# Mutating a minibinder against Enterocin A Immunity

The starting design is a 72-residue minibinder that lays two helices against its target, Enterocin A Immunity from Bacillus.

Target sequence: MKKSIIEMILSAISNNIPGKGLSNYLYQQIQQLTSKKDIDAFSAELKERVKNIGTASQFELVNLGTALYAAFSADREFKKGWIVDGYWDVYNKCNEANKAVLTGVSGW

Starting design: SLSPEEAEQLRRYRGGGRTMALAIIDNYRDGEISREKYDAHIAQLEKVVRERLSGFSDANVQSIIDMIRALQ

This is the structural model for those sequences.
């Protein structure tokens, strides 16, 4: 594979239109992260994005929230403590329309 | 009675509520979060369930709340 699974996931988070298609895609791709190295690398990237939500656009927030939900749904191997915190931080910073998108696309 | 669309929406929120509740519970049992943070996360989860399903009957919403509490 010319691109890592992690790079594909991060590109989708950054570039996609929020919705059920993005949620399903992220869930499936995150489930394919099976090595500890890849899980730790992706977790570190997500954590960095959560640290920067103070300047994030609404588009970036809803896509990041979708990714955080997909991560804690996919596997208990992720560092869930900060991921759950991060999800709520992102959700609370979303406007009402994007809160509805986050809960609607995740089935949550 | 519920329309097929309403029934599907409740199924989705029940599933999502279960997933979030299990994540919060696992973090607490694994020592990743304090009891205070655990309580806050559960309270936030239940609050969101009530807010996003405000158009459903109290019984339907409470069924999901009861499931969250039973997992604990």
């Amino acid at each position: 594979m010319k691109k890592s699974i992690i790079e594909m996931i991060l590109s989708a988070i950054s570039n996609n239109i929020p919705g059920k298609g993005l949620s399903n895609y992220l869930y499936q791709q995150i489930q394919q992260l099976t090595s500890k190295k890849d899980i730790d690398a992706f977790s570190a990237e997500l954590k960095e994005r959560v640290k920067n939500i103070g300047t994030a656009s609404q588009f970036e927030l809803v896509n990041l929230g979708t990714a955080l939900y997909a991560a804690f749904s996919a596997d208990r191997e992720f560092k869930k403590g900060w991921i759950v915190d991060g999800y709520w931080d992102v959700y609370n910073k979303c406007n009402e329309a994007n809160k509805a998108v986050l809960t609607g696309v995740s089935g949550w | 009675s519920l329309s097929p669309e309403e029934a599907e929406q409740l199924r989705r929120y029940r599933g999502g509520g279960r997933t979030m509740a299990l994540a919060i519970i696992d973090n607490y049992r694994d020592g990743e979060i304090s009891r205070e943070k655990y309580d806050a996360h559960i309270a936030q989860l239940e609050k969101v369930v009530r807010e996003r399903l405000s158009g459903f009957s109290d019984a339907n919403v409470q069924s999901i709340i009861d499931m969250i509490r039973a997992l604990q």

The binder's first helix sets T19 and M20 against the target's Y69 and F72, with M20 also reaching Y87, W88 and W108. Its second helix runs past the target's W88, forming salt bridges from K37 to D85 and from R52 to E96. All structures here are computed, and each verdict on binding rests on a predicted interface score, with nothing measured.

Each step mutates the current lead, the best design so far, and is compared with it. Mutated positions are the binder's, and the residues they contact are the target's.

## Step 1: A23D and R52Q

A23, in the first helix, grazes F72 and V84, while R52, in the second, pairs with E96 and rests on T103. What happens with aspartate and glutamine here?

The variant is far inferior by the score and has no reliable pose. Aspartate may dislike its nonpolar neighbors, and glutamine cannot form the salt bridge.

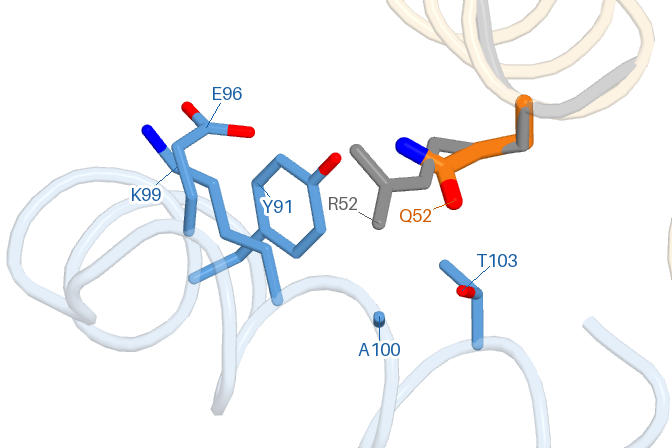
R52Q overlaid on the earlier pose near E96 and T103, with the old side chain gray, the new one orange and target residues blue. Dashes in these pictures mark polar contacts in a single prediction; a bond that most other predictions lack is treated as absent in the text.

## Step 2: K37Y and V48I

In the second helix, K37 pairs with D85, and V48 sits against W88, Y91 and W108. How do two larger side chains fare?

By the score they are far inferior, and the binder's placement becomes uncertain. Lost charge pairing or crowding among the rings could be responsible.

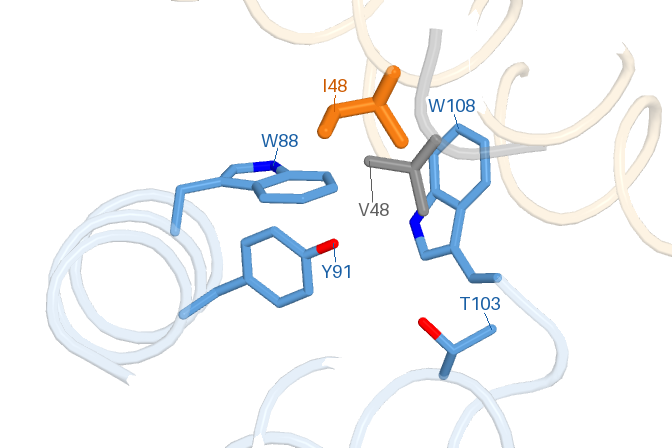
V48I beside the target's W88, Y91 and W108.

## Step 3: D30Q and K37F

D30, in the first helix, has no lasting target contact, whereas K37 lies along D85. Do glutamine and phenylalanine suit these places?

The score rates this pair far inferior, with no dependable pose. Both K37 replacements remove the charge facing D85, a plausible shared cause.

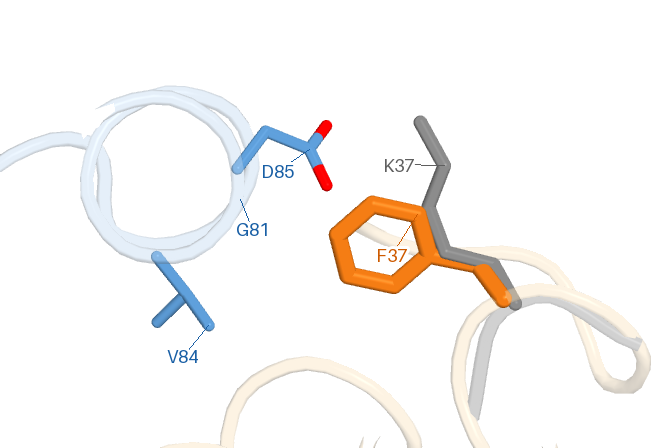
K37F overlaid on the earlier pose near V84 and D85.

## Step 4: L45Y and R52Q

L45, in the second helix, leans on W108, and R52 meets E96 and T103. What follows from adding a ring and removing a charge?

The result is far inferior by the score, and no clear binding mode emerges. Tyrosine may be too bulky, though the missing arginine could also explain it.

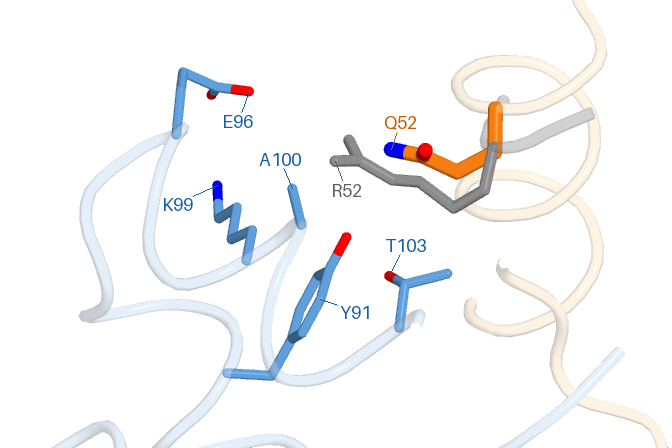
R52Q near the target's E96, K99 and T103.

## Step 5: G16T and R52W

G16, in the first helix, only brushes Y69, G107 and W108, while R52 holds its salt bridge to E96. How do threonine and tryptophan compare?

They prove far inferior by the score, leaving the pose unresolved. Tryptophan cannot replace the charge, and branched threonine may sit poorly in the helix.

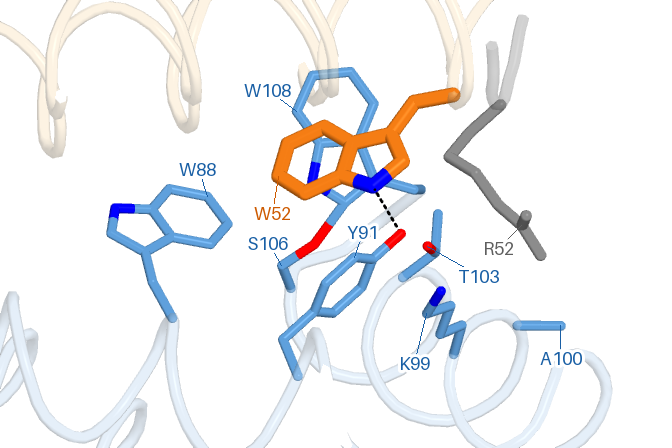
R52W among the target's Y91, K99, T103 and W108.

## Step 6: Y13L and G15R

In the first helix, Y13 contacts T103 and W108 and makes hydrogen bonds to T103 and, through its backbone, G107. G15 has no regular partner. What do leucine and arginine do?

This variant is superior by the score and becomes the current lead. L13 keeps only the packing on T103, and R15 just reaches Y69. These contacts do not explain the gain, although replacing glycine may steady the helix.

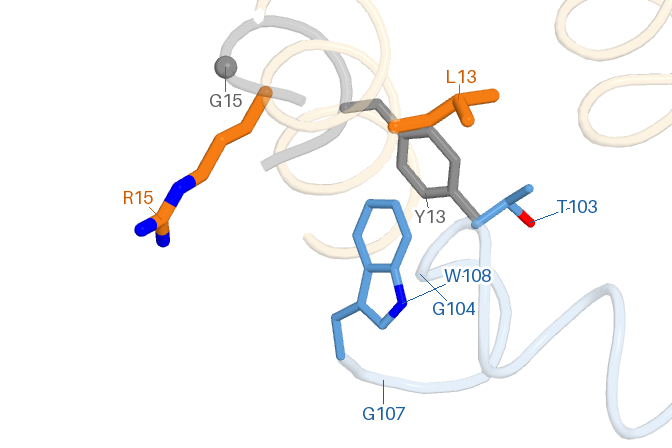
Y13L and G15R with the target's T103, G107 and W108.

## Step 7: L13E and D30P

In the current lead, L13 rests on T103, and D30 now forms a salt bridge with R76. Can glutamate and proline take their places?

The score marks the variant far inferior, and its position is uncertain. Proline removes the charge and may distort the helix, while glutamate gives up a nonpolar contact.

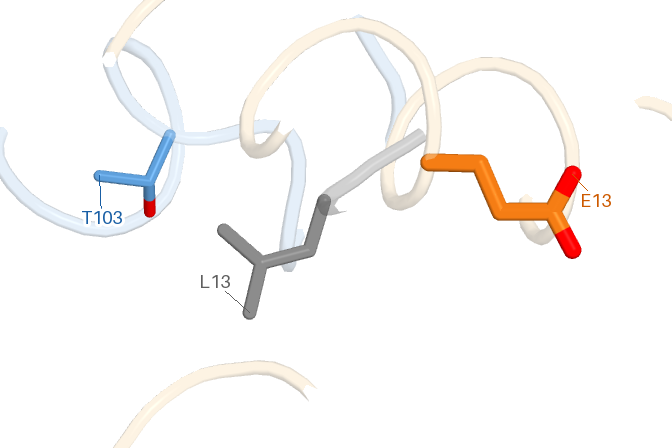
L13E overlaid on the earlier pose beside T103.

## Step 8: G16F and L22E

G16 lightly touches Y69 and W108, and L22, on the same helix, makes no consistent contact. What comes of phenylalanine and glutamate?

The pair is far superior by the score, and both mutations carry forward. F16 nestles against Y69, Y87, W88 and T103, while E22 still has no steady partner. The ring probably fills an aromatic hollow that glycine leaves empty, though the two mutations are not tested separately.

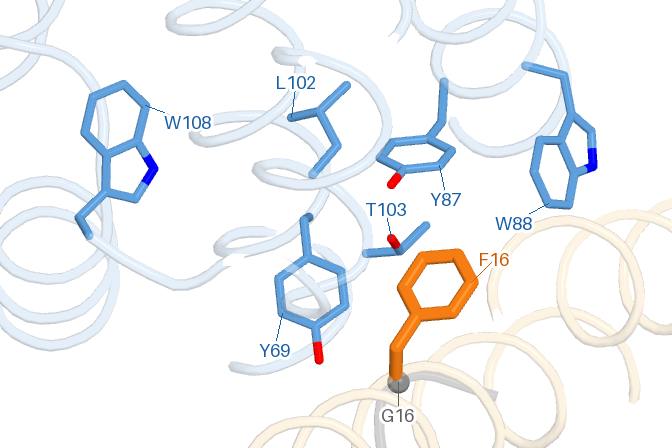
G16F among the target's Y69, Y87, W88 and T103.

## Step 9: R12Q, T19A and H41N

R12 touches G104 and lies near the like-charged K20. T19 hydrogen-bonds to Y69 and contacts F72 and S73. In the second helix, H41 lies against V84 and D85 and hydrogen-bonds to W88. How do three smaller residues perform?

Together they are superior by the score and form the new lead. Q12 retains G104, A19 keeps only F72, and N41 preserves the bond to W88. The binder's M20 also gains contact with V84. Relief of charge repulsion may help, but no single mutation can take the credit.

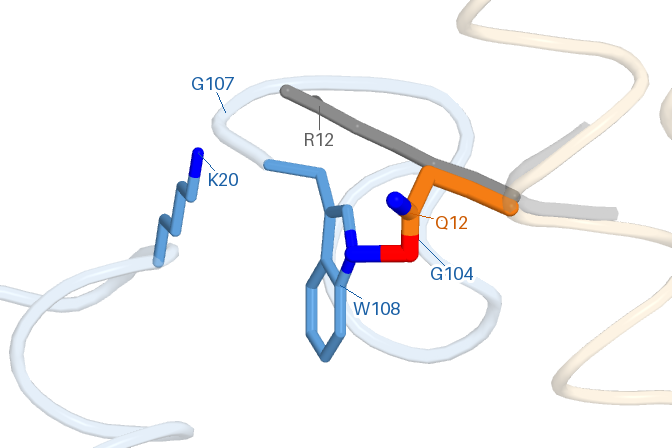
R12Q near the target's K20 and G104.

## Step 10: F16M, E32G and N41T

F16 now contacts Y69, F72, Y87, W88 and T103, and its backbone hydrogen-bonds to Y69. The loop residue E32 pairs with K79 and bonds to the G81 backbone, while N41 bonds to W88. What if all three change?

The design is far inferior by the score and lacks a credible pose. Methionine has no flat ring, glycine has no charge, and threonine may fall short of W88.

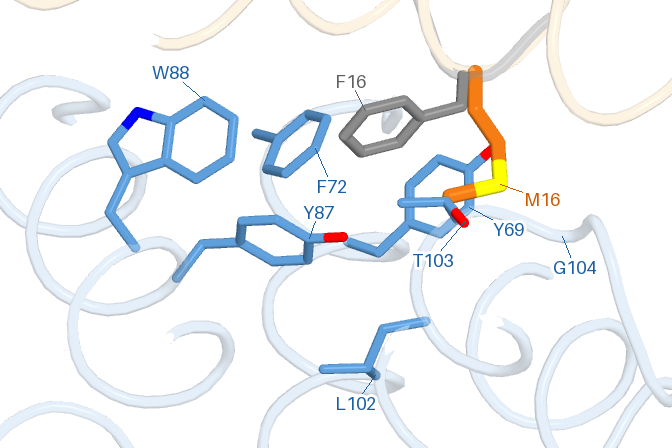
F16M overlaid on the earlier pose among Y69, F72, Y87 and W88.

## Step 11: F16M, E32Q and Q44T

F16 occupies the aromatic hollow, E32 pairs with K79, and Q44, in the second helix, rests on W88. How does this combination rank?

Far inferior is the score's verdict, again without a settled pose. As in step 10, both the ring and the loop's charge are gone, so their effects cannot be separated.

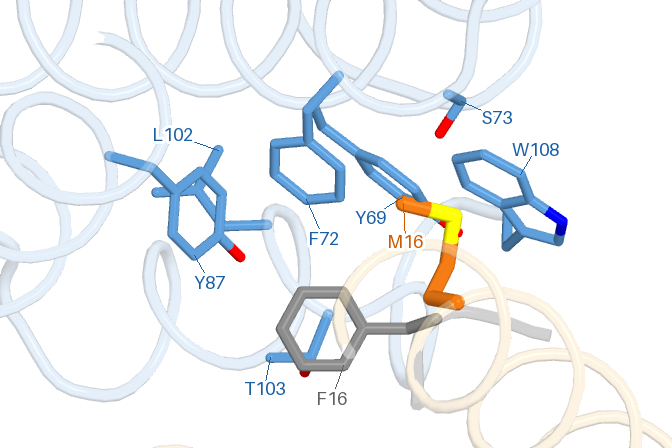
F16M overlaid on the earlier pose near Y69, F72 and Y87.

## Step 12: Q9Y, F16H and Q44Y

Q9, early in the first helix, touches V105, F16 sits among the target's rings, and Q44 meets W88. Do tyrosine and histidine rings suit these sites?

The score puts the variant far inferior to the current lead, with no trustworthy placement. Histidine may be too small and polar for the hollow, or the tyrosines may crowd their neighbors.

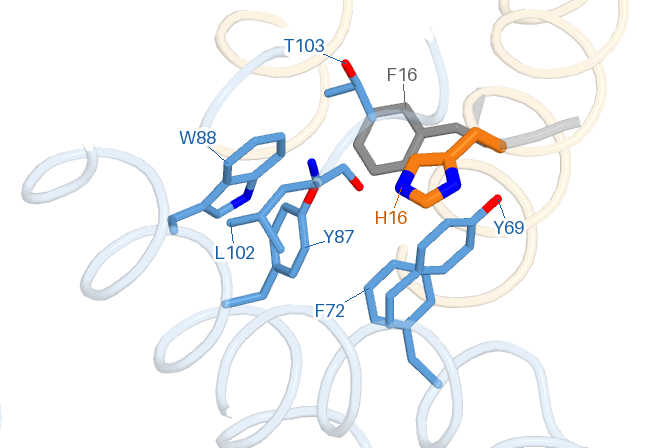
F16H overlaid on the earlier pose among Y69, F72, Y87 and W88.

## Step 13: Q9S, F16Y and E51I

Q9 lies on V105, F16 spans Y69, F72, Y87, W88 and T103, and E51, in the second helix, skims Y91. What do serine, tyrosine and isoleucine bring?

By the score, the design is far inferior. The pose shifts, and S9 and I51 have no stable contacts. Y16 hydrogen-bonds to Y87 and reaches L102 but loses F72, W88 and the backbone bond to Y69. The binder's M20 also leaves V84, and its R52 leaves K99. The added hydroxyl may force the ring to reseat.

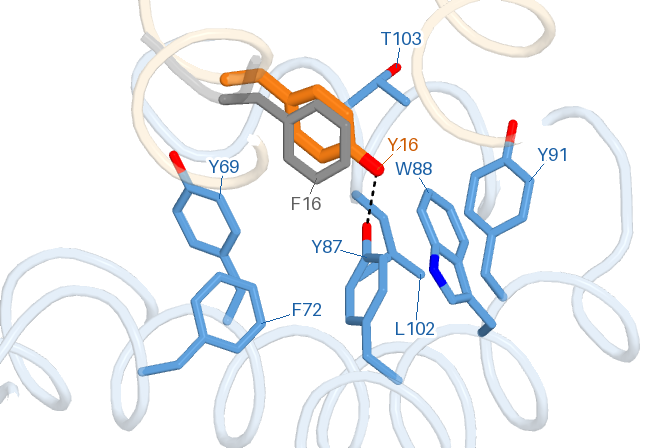
F16Y among the target's F72, Y87, W88 and L102.

## Step 14: F16Y and E51A

F16 again starts in the hollow, with E51 at the edge of Y91. How does tyrosine fare when Q9 stays and position 51 becomes alanine?

It is inferior by the score, though less severely than in step 13. Y16 makes the same exchange of contacts, and A51 has no lasting partner. The binder's M20 trades V84 for Y69, and its R52 gains V105. The new hydrogen bond seemingly fails to repay the lost packing, although the change at 51 may also matter.

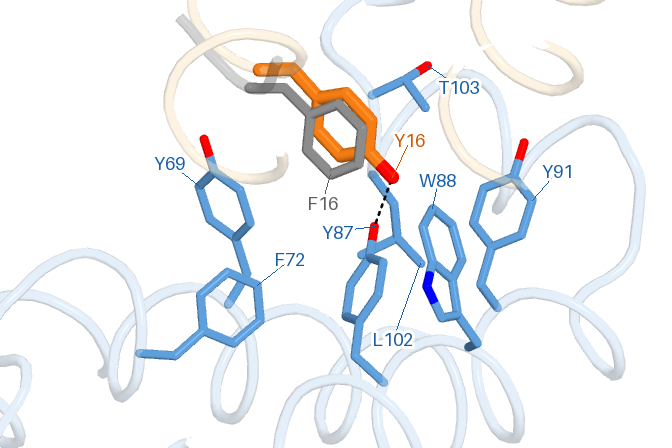
F16Y with the target's Y69, Y87, W88 and L102.

## Step 15: L13E and R52N

L13 now rests on V105, while R52 pairs with E96 and lies along K99 and T103. What effect do glutamate and asparagine have?

The variant comes out far inferior by the score. In a shifted pose, E13 hydrogen-bonds to Y69, N52 only grazes Y91, and the binder's E22 pairs with K79. Its Q12, F16 and A23 lose G104, T103 and F72, respectively. The new polar contacts apparently cannot make up for the lost salt bridge and packing.

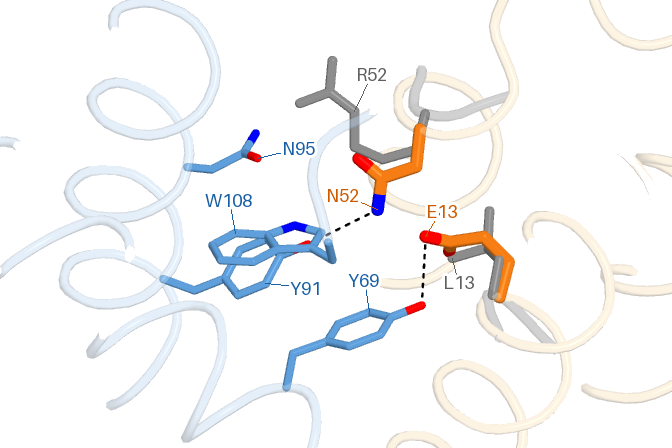
R52N and L13E near Y69 and Y91, with the old binder overlaid on the new pose.

## Step 16: F16G, N27Q and R52E

F16 fills the hollow, N27 in the first helix hydrogen-bonds to the backbone of K80 and G81, and R52 pairs with E96. What happens when they become glycine, glutamine and glutamate?

The score finds the result far inferior, and no convincing pose remains. Glycine would empty the hollow, glutamine may overshoot the backbone, and E52 would likely repel E96.

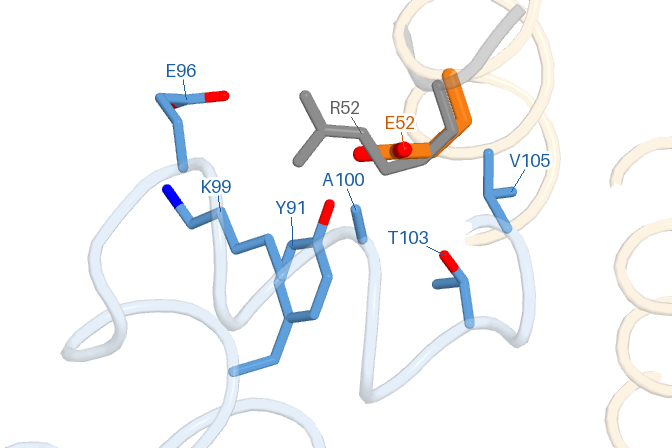
R52E overlaid on the earlier pose near E96, K99 and T103.

## The resulting design

The best design is the lead from step 9, carrying R12Q, Y13L, G15R, G16F, T19A, L22E and H41N. It is far superior to the start by the score, and its interface is predicted with confidence.

Final design: SLSPEEAEQLRQLRRFGRAMAEAIIDNYRDGEISREKYDANIAQLEKVVRERLSGFSDANVQSIIDMIRALQ

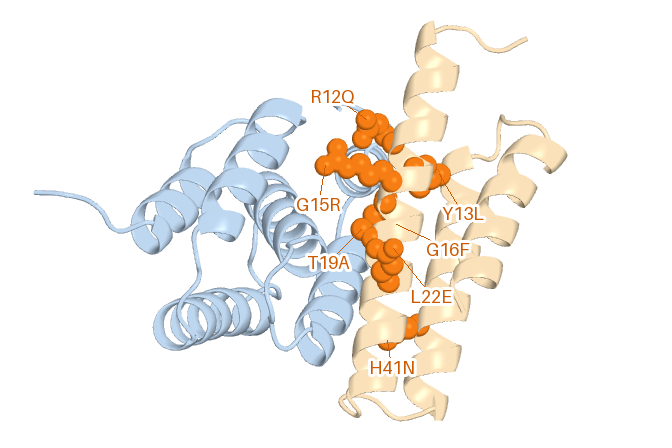
The whole final complex, with the target pale blue, the binder pale orange and side chains that differ from the start as orange spheres.

## What this target wants

The predictions favor a nonpolar center, with the binder's F16 among the target's Y69, F72, Y87 and W88. The binder's A19, M20 and A23 cover the target's F72, and its Q44, L45 and V48 cover W88. Phenylalanine looks best at position 16, as every variant replacing it is inferior.

Around that center, they favor opposite charges: binder R52 against target E96, K37 against D85, and E32 against K79. The binder's N27 and N41 supply hydrogen bonds from short polar side chains. Facing the target's G104 and V105, the preferred design has neutral Q12 and nonpolar L13.

The predictions argue against removing those salt bridges, placing acids at binder positions 13 or 23, putting proline at 30, or enlarging 45 or 48. Because every step combines mutations, these preferences remain inferences about the individual positions.